Editing a nanobody against the sulfurtransferase TusA

Target, TusA from Alphaproteobacteria: MKDSVENYEIILDTSGTECPIPVLKARRLTSTLKDGTIVKIIATDPLAEADFQHYCSQSNYEYLSCHKQNGKIIIRYKFKNI

Starting nanobody (the binder), numbered sequentially rather than by an antibody scheme: EVQVVESGGGLVQPGGSLRLSCAASGFSVSAPGIYLGWYRQAPGNQHERVAIILGDGSAHYPDSVKGRFTISRDNAKNTGYLQMNSLKSEDTAVYYCAAIDLARGFAIYWGQGTQVTVSS

Structure prediction before any mutation:
Amino acid sequence: MKDSVENYEIILDTSGTECPIPVLKARRLTSTLKDGTIVKIIATDPLAEADFQHYCSQSNYEYLSCHKQNGKIIIRYKFKNI
Amino acid sequence: EVQVVESGGGLVQPGGSLRLSCAASGFSVSAPGIYLGWYRQAPGNQHERVAIILGDGSAHYPDSVKGRFTISRDNAKNTGYLQMNSLKSEDTAVYYCAAIDLARGFAIYWGQGTQVTVSS
Repeated sequence: MKDSVENYEIILDTSGTECPIPVLKARRLTSTLKDGTIVKIIATDPLAEADFQHYCSQSNYEYLSCHKQNGKIIIRYKFKNI
Repeated sequence: EVQVVESGGGLVQPGGSLRLSCAASGFSVSAPGIYLGWYRQAPGNQHERVAIILGDGSAHYPDSVKGRFTISRDNAKNTGYLQMNSLKSEDTAVYYCAAIDLARGFAIYWGQGTQVTVSS
């Protein structure tokens, strides 16, 4: 059995929720994630960019990008299981 | 242990003002890793964030209260405040103070809530 996690992406939609709920939802996912998984966050709270930057820094995850599209904030980071 | 306790709720007429207090213990209200927020819940509704102040002192409000509500903190008293002006009947709710600890994975610590009733 090949246990590969390269290029694995999970989408978490946190639209309609406000800090700290988006990060708490992302934290709840970690027990199910494999090392190297890319997490794509969809958020509507304007604080989400700063929150996920902080979350990634505290958790030693690799923050990849943030952009805004159609009133949503789209954040991507790489989970690291250390 | 991080704890917050709200006070200052009550009955007020439309157009009136009320100031809520949030006494903090176990952390400093101005600590950079702590956010302090005010949330409200009316019967049958979900929680709504009405104000949040970040570690750097910046504050954020939804359009429903912007210009009427002001969040602040007093470091000497280790207390946060919500000044609510031009109150409307739709502002009637239980108001909760919450501390959000970024260093503990964004753990949220709720107060017990204080009732605000806007009625003529």

All structures and effects on binding reported here come from computation, not from experiment.

Step 1. The edits are Y35W in CDR1 and R104E in CDR3. Binder Tyr35 rests against target Cys19 and hydrogen-bonds to target Asp51, while binder Arg104 only grazes target Arg27. The pair is predicted to destabilize the complex. The variant has no reliable placement on the target, so its contacts are unknown. Losing the tyrosine hydroxyl may matter, but the charge reversal could also contribute.

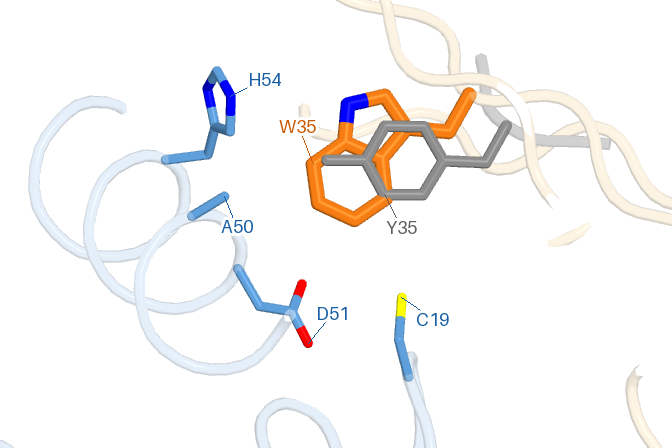
Y35W, with the old side chain in gray, the new one in orange, and target Cys19, Ala50, Asp51 and His54 in blue. In every panel, a dashed line is a polar contact in that particular model; the text counts only contacts that most of the models share.

Step 2. L102Q and G105W both alter CDR3, where Leu102 lies against target His54 and Gly105 makes a backbone hydrogen bond with target Arg27. The modelled interaction gets weaker. No dependable structure emerges to show whether the polar glutamine, the bulky tryptophan or both are responsible.

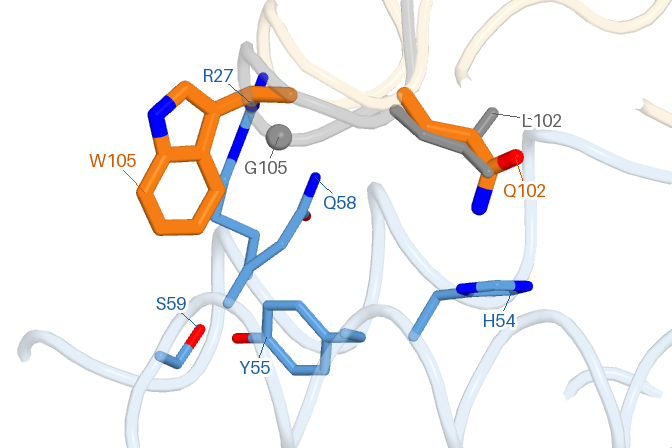
G105W and L102Q with target Arg27, His54, Tyr55, Gln58 and Ser59.

Step 3. L102A and I108M change two CDR3 residues: Leu102, which touches target His54, and Ile108, which touches target Pro20. This variant is a poorer predicted binder, and its position is uncertain. Alanine may be too short to cover the histidine, though the effect of methionine cannot be separated out.

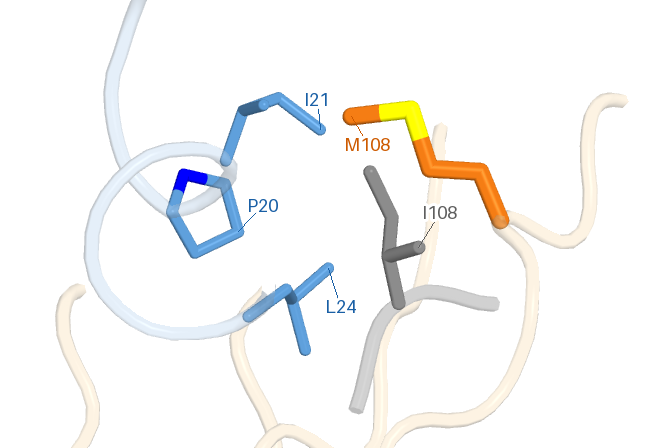
I108M beside target Pro20, Ile21 and Leu24.

Step 4. Y35F alone removes the hydroxyl from binder Tyr35, which contacts target Cys19 and hydrogen-bonds to target Asp51. The design is predicted to bind more weakly. Its contacts cannot be assigned, but since phenylalanine keeps the ring, the likely cost is the hydrogen bond to the aspartate.

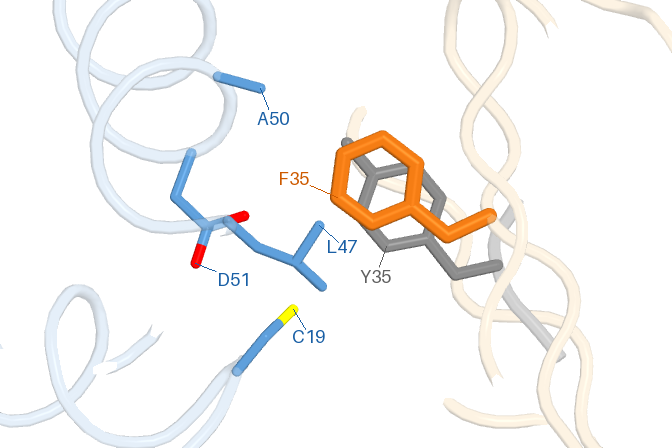
Y35F among target Cys19, Leu47, Ala50 and Asp51.

Step 5. L54I in CDR2 is paired with L102Q. Binder Leu54 sits against target Leu47, and binder Leu102 against target His54. Together the edits are predicted to destabilize the complex, and no clear binding arrangement results. Every variant replacing Leu102 has now lost ground, which hints that the leucine is useful, although each carries a second edit.

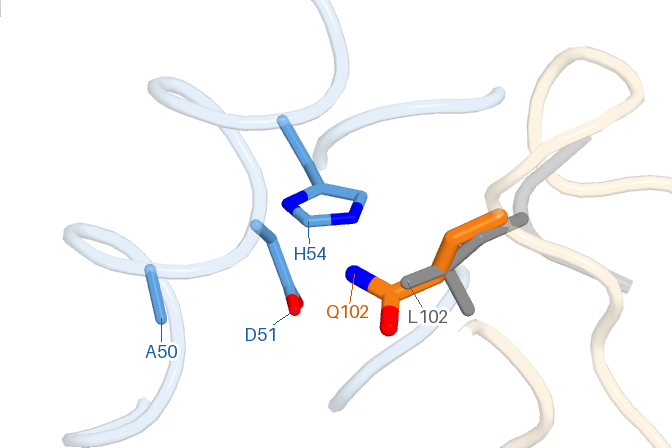
L102Q with target Ala50, Asp51 and His54.

Step 6. I100M replaces a branched CDR3 side chain touching target Cys19 and Pro20 with a longer, flexible one. Predicted binding is essentially unchanged, so the starting design stays. The binder shifts, and its Met100 meets target Pro20 and Leu24. Among other changes, binder Gly55 gains a backbone hydrogen bond to target His54, while binder Ile52 leaves target Leu47. The gains and losses appear to cancel.

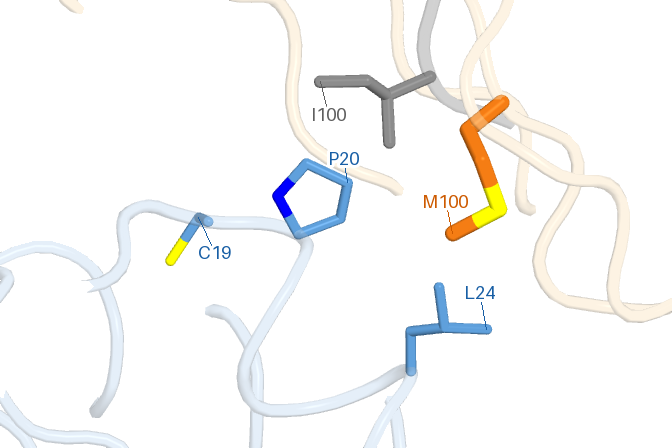
I100M near target Cys19, Pro20 and Leu24.

Step 7. H60Y edits CDR2, where His60 leans on target Leu47. The variant is predicted to bind more tightly and becomes the best design so far. Binder Tyr60 covers both Pro46 and Leu47 of the target, and binder Tyr35 now reaches that leucine too, although binder Arg49 loses its backbone hydrogen bond with target Glu18. The larger ring probably buries more of this nonpolar patch, where a target loop runs into a helix.

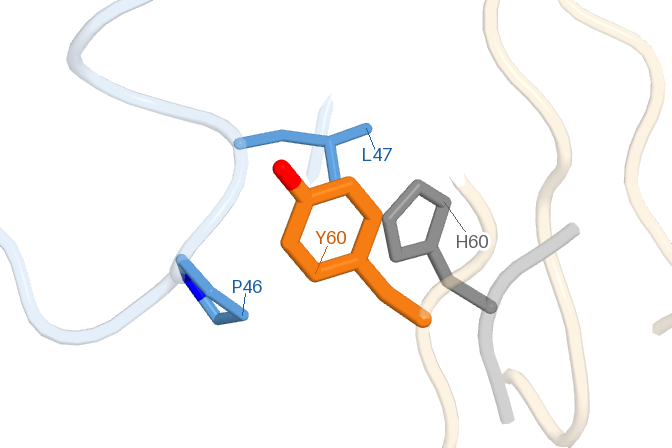
H60Y next to target Pro46 and Leu47.

Step 8. S28T and I108Q are added to the H60Y design. Ser28 in CDR1 has no lasting contact with the target, and Ile108 in CDR3 touches target Pro20. The modelled interaction gets stronger, and both edits are carried forward. Binder Thr28 still lacks a consistent partner, and Gln108 touches the same proline, so the contacts do not explain the gain or assign it to either edit.

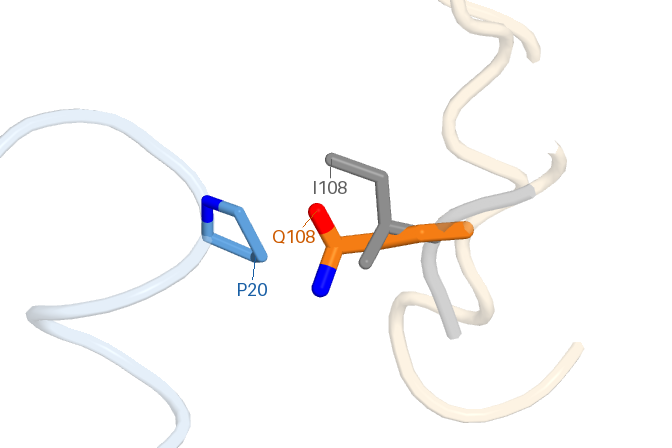
I108Q beside target Pro20.

Step 9. Y35M puts a flexible thioether in place of binder Tyr35, which now lies against target Cys19, Leu47 and Asp51 and hydrogen-bonds to the last. The result is predicted to bind worse than the best design so far. Methionine keeps the cysteine and leucine contacts but loses the aspartate. As in step 4, the missing hydrogen-bond donor is the likely cause.

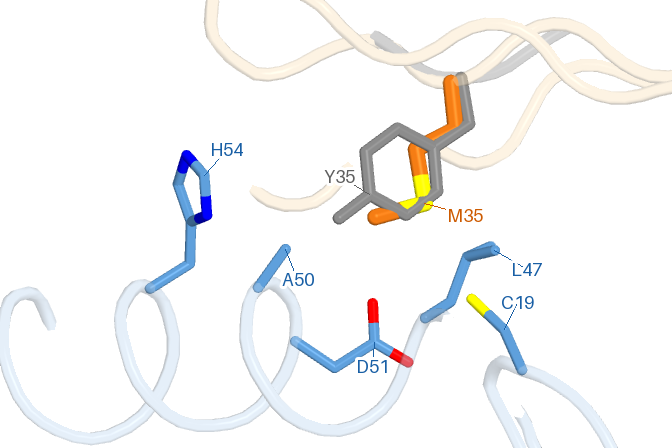
Y35M with target Cys19, Leu47, Ala50, Asp51 and His54.

Step 10. Y35F comes with I52V in CDR2. Binder Tyr35 spans target Cys19, Leu47 and Asp51, and binder Ile52 also touches that leucine. The combination is a poorer predicted binder. The phenylalanine contacts target Cys19, Leu47 and Ala50, and the valine still reaches Leu47. With the nonpolar contacts surviving, the lost bond to target Asp51 is again suspect, though the smaller valine may add to the cost.

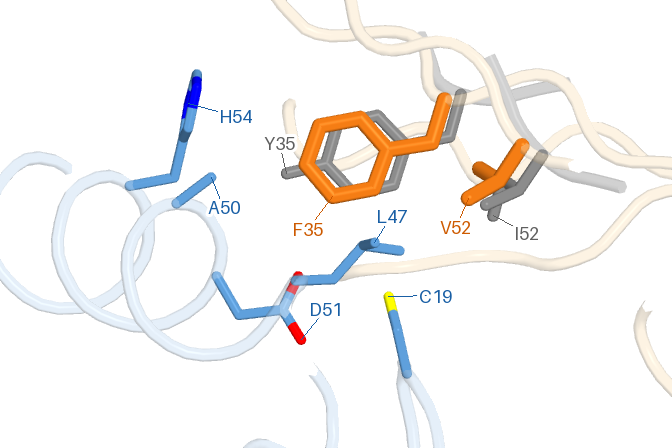
Y35F and I52V among target Cys19, Leu47, Ala50, Asp51 and His54.

Step 11. The edits are L54N and F106L. Binder Leu54 touches target Leu47, while Phe106 in CDR3 nestles among target Pro20, Val23, Asp51, His54 and Tyr55. The modelled interaction gets much weaker, leaving no trustworthy structure. Leucine may underfill the pocket that holds the ring, and asparagine is a polar partner for a hydrophobic neighbour; either could account for the drop.

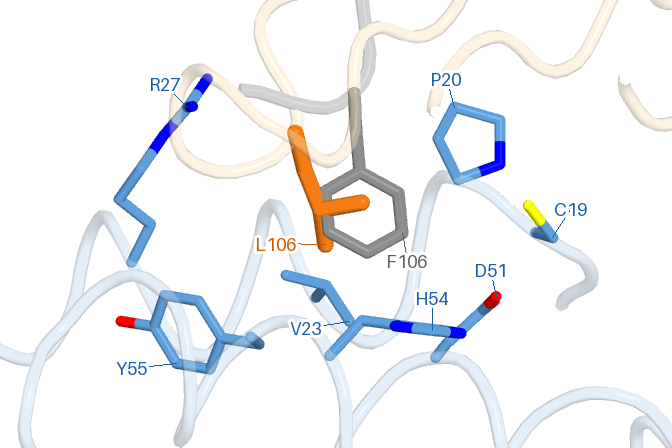
F106L with target Cys19, Pro20, Val23, Arg27, Asp51, His54 and Tyr55.

Step 12. L54Y and A103I enlarge two binder side chains: Leu54, against target Leu47, and Ala103 in CDR3, which just brushes target Gln58. They are predicted to destabilize the complex severely. The variant cannot be placed with confidence, so crowding at either site is only a possible explanation.

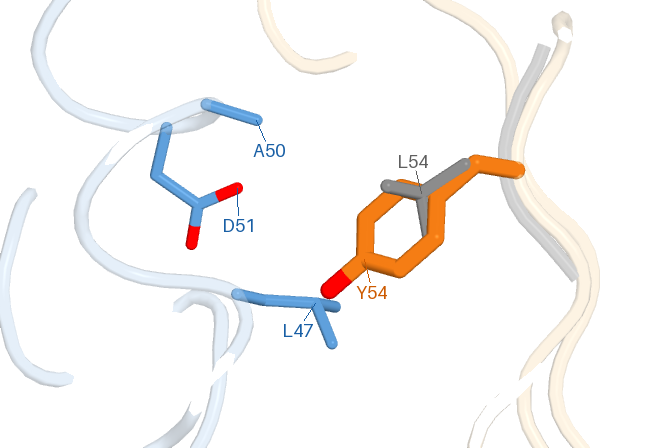
L54Y, laid onto the earlier design's pose, with target Leu47, Ala50 and Asp51.

Step 13. Y35F and F106L are combined. Binder Tyr35 hydrogen-bonds to target Asp51, and binder Phe106 sits between target Pro20, Val23 and the helix bearing Asp51, His54 and Tyr55. This design is predicted to bind far more weakly. Its contacts are unresolved, but giving up a polar anchor and broad aromatic packing at once plausibly explains the result.

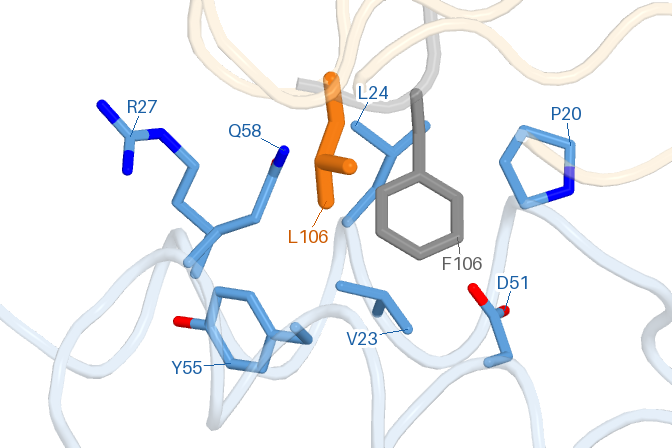
F106L near target Pro20, Val23, Leu24, Arg27, Asp51, Tyr55 and Gln58.

Step 14. Y35S shortens binder Tyr35, the partner of target Cys19, Leu47 and Asp51, while A103L enlarges binder Ala103 at the edge of target Gln58. The variant is a much poorer predicted binder, with no settled orientation. Serine has a hydroxyl but probably cannot reach the aspartate or replace the ring's packing. Added bulk at binder position 103, also present in step 12, may contribute.

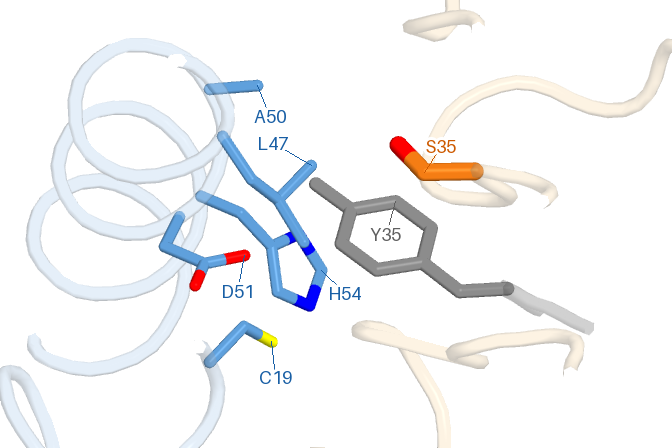
Y35S with target Cys19, Leu47, Ala50, Asp51 and His54.

Step 15. Y35R introduces a positive charge where binder Tyr35 touches target Cys19 and Leu47 and hydrogen-bonds to Asp51. The modelled interaction stays about as strong, and the edit is not kept. Arginine retains the leucine contact, loses the cysteine and forms a salt bridge with the aspartate. Set beside phenylalanine and methionine, this suggests that engaging the carboxylate matters more here than having a ring.

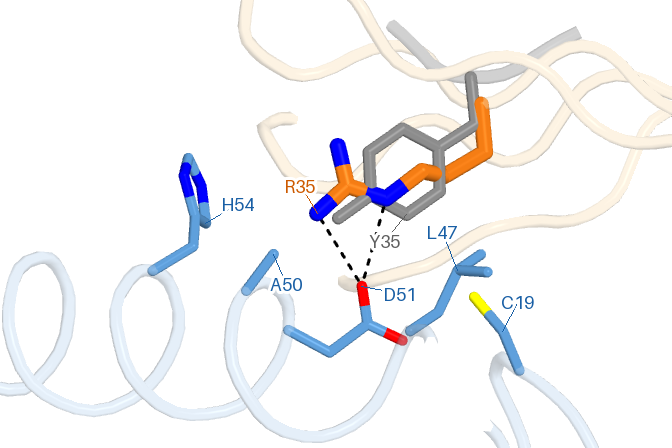
Y35R among target Cys19, Leu47, Ala50, Asp51 and His54.

Step 16. Y35F is paired with Y60W. Binder Tyr35 bonds to target Asp51, and binder Tyr60 covers target Pro46 and Leu47. The pair is predicted to bind far worse, and no reliable contacts can be read. The missing hydroxyl probably explains part of this. Tryptophan may also fit the patch poorly, but it is not tested alone.

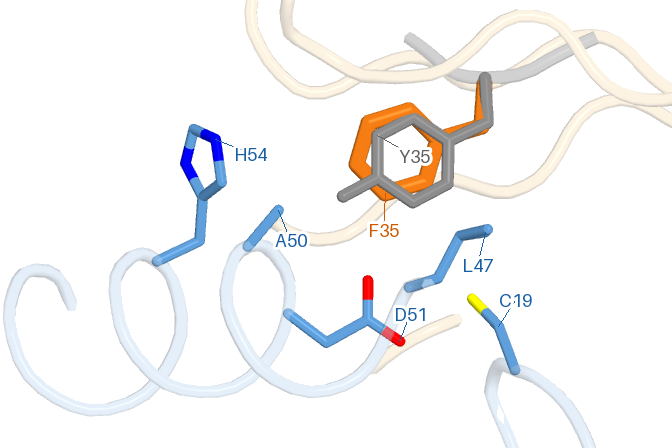
Y35F, overlaid on the earlier design's pose, with target Cys19, Leu47, Ala50, Asp51 and His54.

Step 17. I52L and Q108Y alter binder Ile52, which touches target Leu47, and binder Gln108, which touches target Pro20. The modelled interaction gets much weaker. With the binding geometry uncertain, the cause stays open: leucine's different branching could disturb the CDR2 packing, or tyrosine could be too large beside the proline.

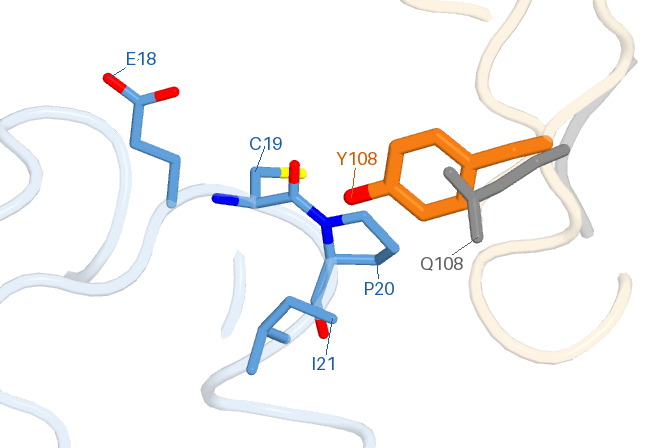
Q108Y, laid onto the earlier design's pose, with target Glu18, Cys19, Pro20 and Ile21.

Step 18. Y35W and I52K change two binder residues that share target Leu47, with Tyr35 also contacting target Cys19 and Asp51. The edits are predicted to destabilize the complex greatly, and the model finds no convincing fit. Lysine would bring a charge to a nonpolar contact, and tryptophan probably cannot place its donor where the tyrosine hydroxyl sits.

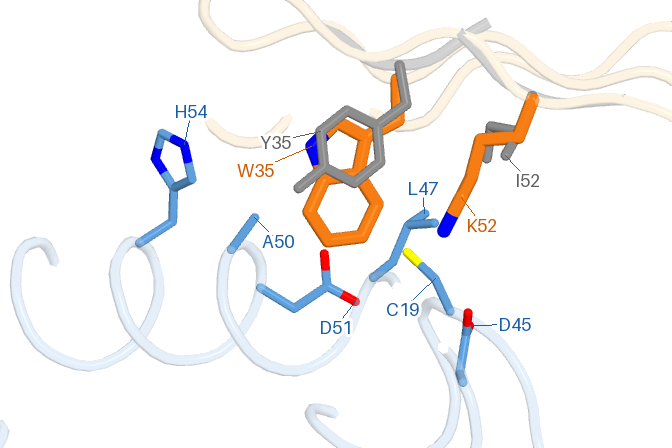
Y35W and I52K, overlaid on the earlier design's pose, with target Cys19, Asp45, Leu47, Ala50, Asp51 and His54.

Step 19. The edits are D56S and G105F. Asp56 in CDR2 has no consistent target partner, and Gly105 in CDR3 makes a backbone hydrogen bond with target Arg27. The pair is predicted to stabilize the complex, and both are kept. In place of that bond, binder Phe105 lies against target Leu24, Arg27 and Tyr55. Binder Leu102 gains a backbone hydrogen bond to target His54, and binder Phe106 picks up target Cys19, while binder Ile100 loses target Pro20. The new ring probably helps by bridging two helical stretches, though D56S may share the credit. The loss with G105W in step 2 could thus reflect the larger ring or the accompanying L102Q, rather than a need for glycine.

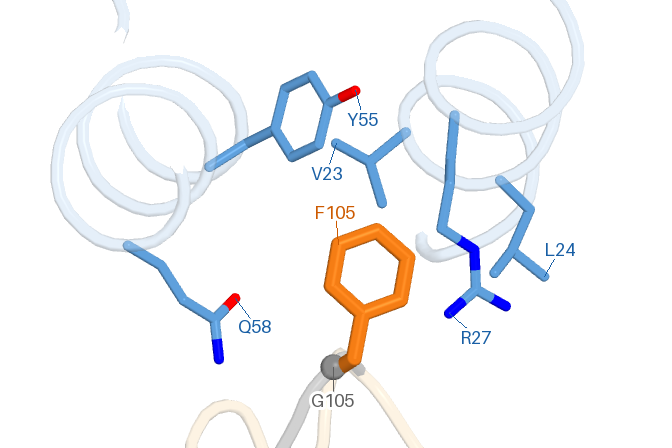
G105F with target Val23, Leu24, Arg27, Tyr55 and Gln58.

The best design overall comes from step 19 and carries S28T, D56S, H60Y, G105F and I108Q. It is predicted to bind far better than the starting nanobody, with moderate confidence in the modelled interface.

Its sequence: EVQVVESGGGLVQPGGSLRLSCAASGFTVSAPGIYLGWYRQAPGNQHERVAIILGSGSAYYPDSVKGRFTISRDNAKNTGYLQMNSLKSEDTAVYYCAAIDLARFFAQYWGQGTQVTVSS

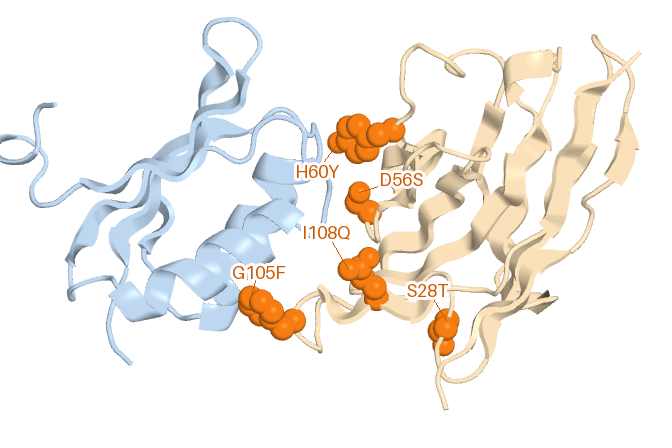
The whole final complex, with the target in pale blue, the binder in pale orange and the side chains that differ from the start as orange spheres.

Against this target, the predictions favor broad nonpolar packing around a polar anchor at target Asp51. Binder position 35 needs a side chain that can reach that carboxylate and donate a hydrogen bond. Tyrosine does so while touching target Cys19 and Leu47, and arginine fares about as well. Nearby, target Leu47 is covered by binder Ile52, Leu54 and Tyr60, with the tyrosine extending to target Pro46 and outperforming histidine. Binder Arg49, in the framework, adds a salt bridge to target Asp45, although no edit tests its value.

In CDR3, the favored design has two phenylalanines: Phe106 among target Cys19, Pro20, Val23, Asp51 and His54, and Phe105 across target Leu24, Arg27 and Tyr55. Aliphatic side chains support them, with binder Ile100 on target Cys19 and binder Leu102 on target His54. Binder position 108 accepts a polar glutamine against target Pro20.

The clearest thing to avoid in these predictions is a residue at binder position 35 that cannot bond with the aspartate. On the weaker evidence of paired edits, they also disfavor shrinking the binder's Phe106, replacing its Ile52, Leu54 or Leu102, and enlarging its Ala103.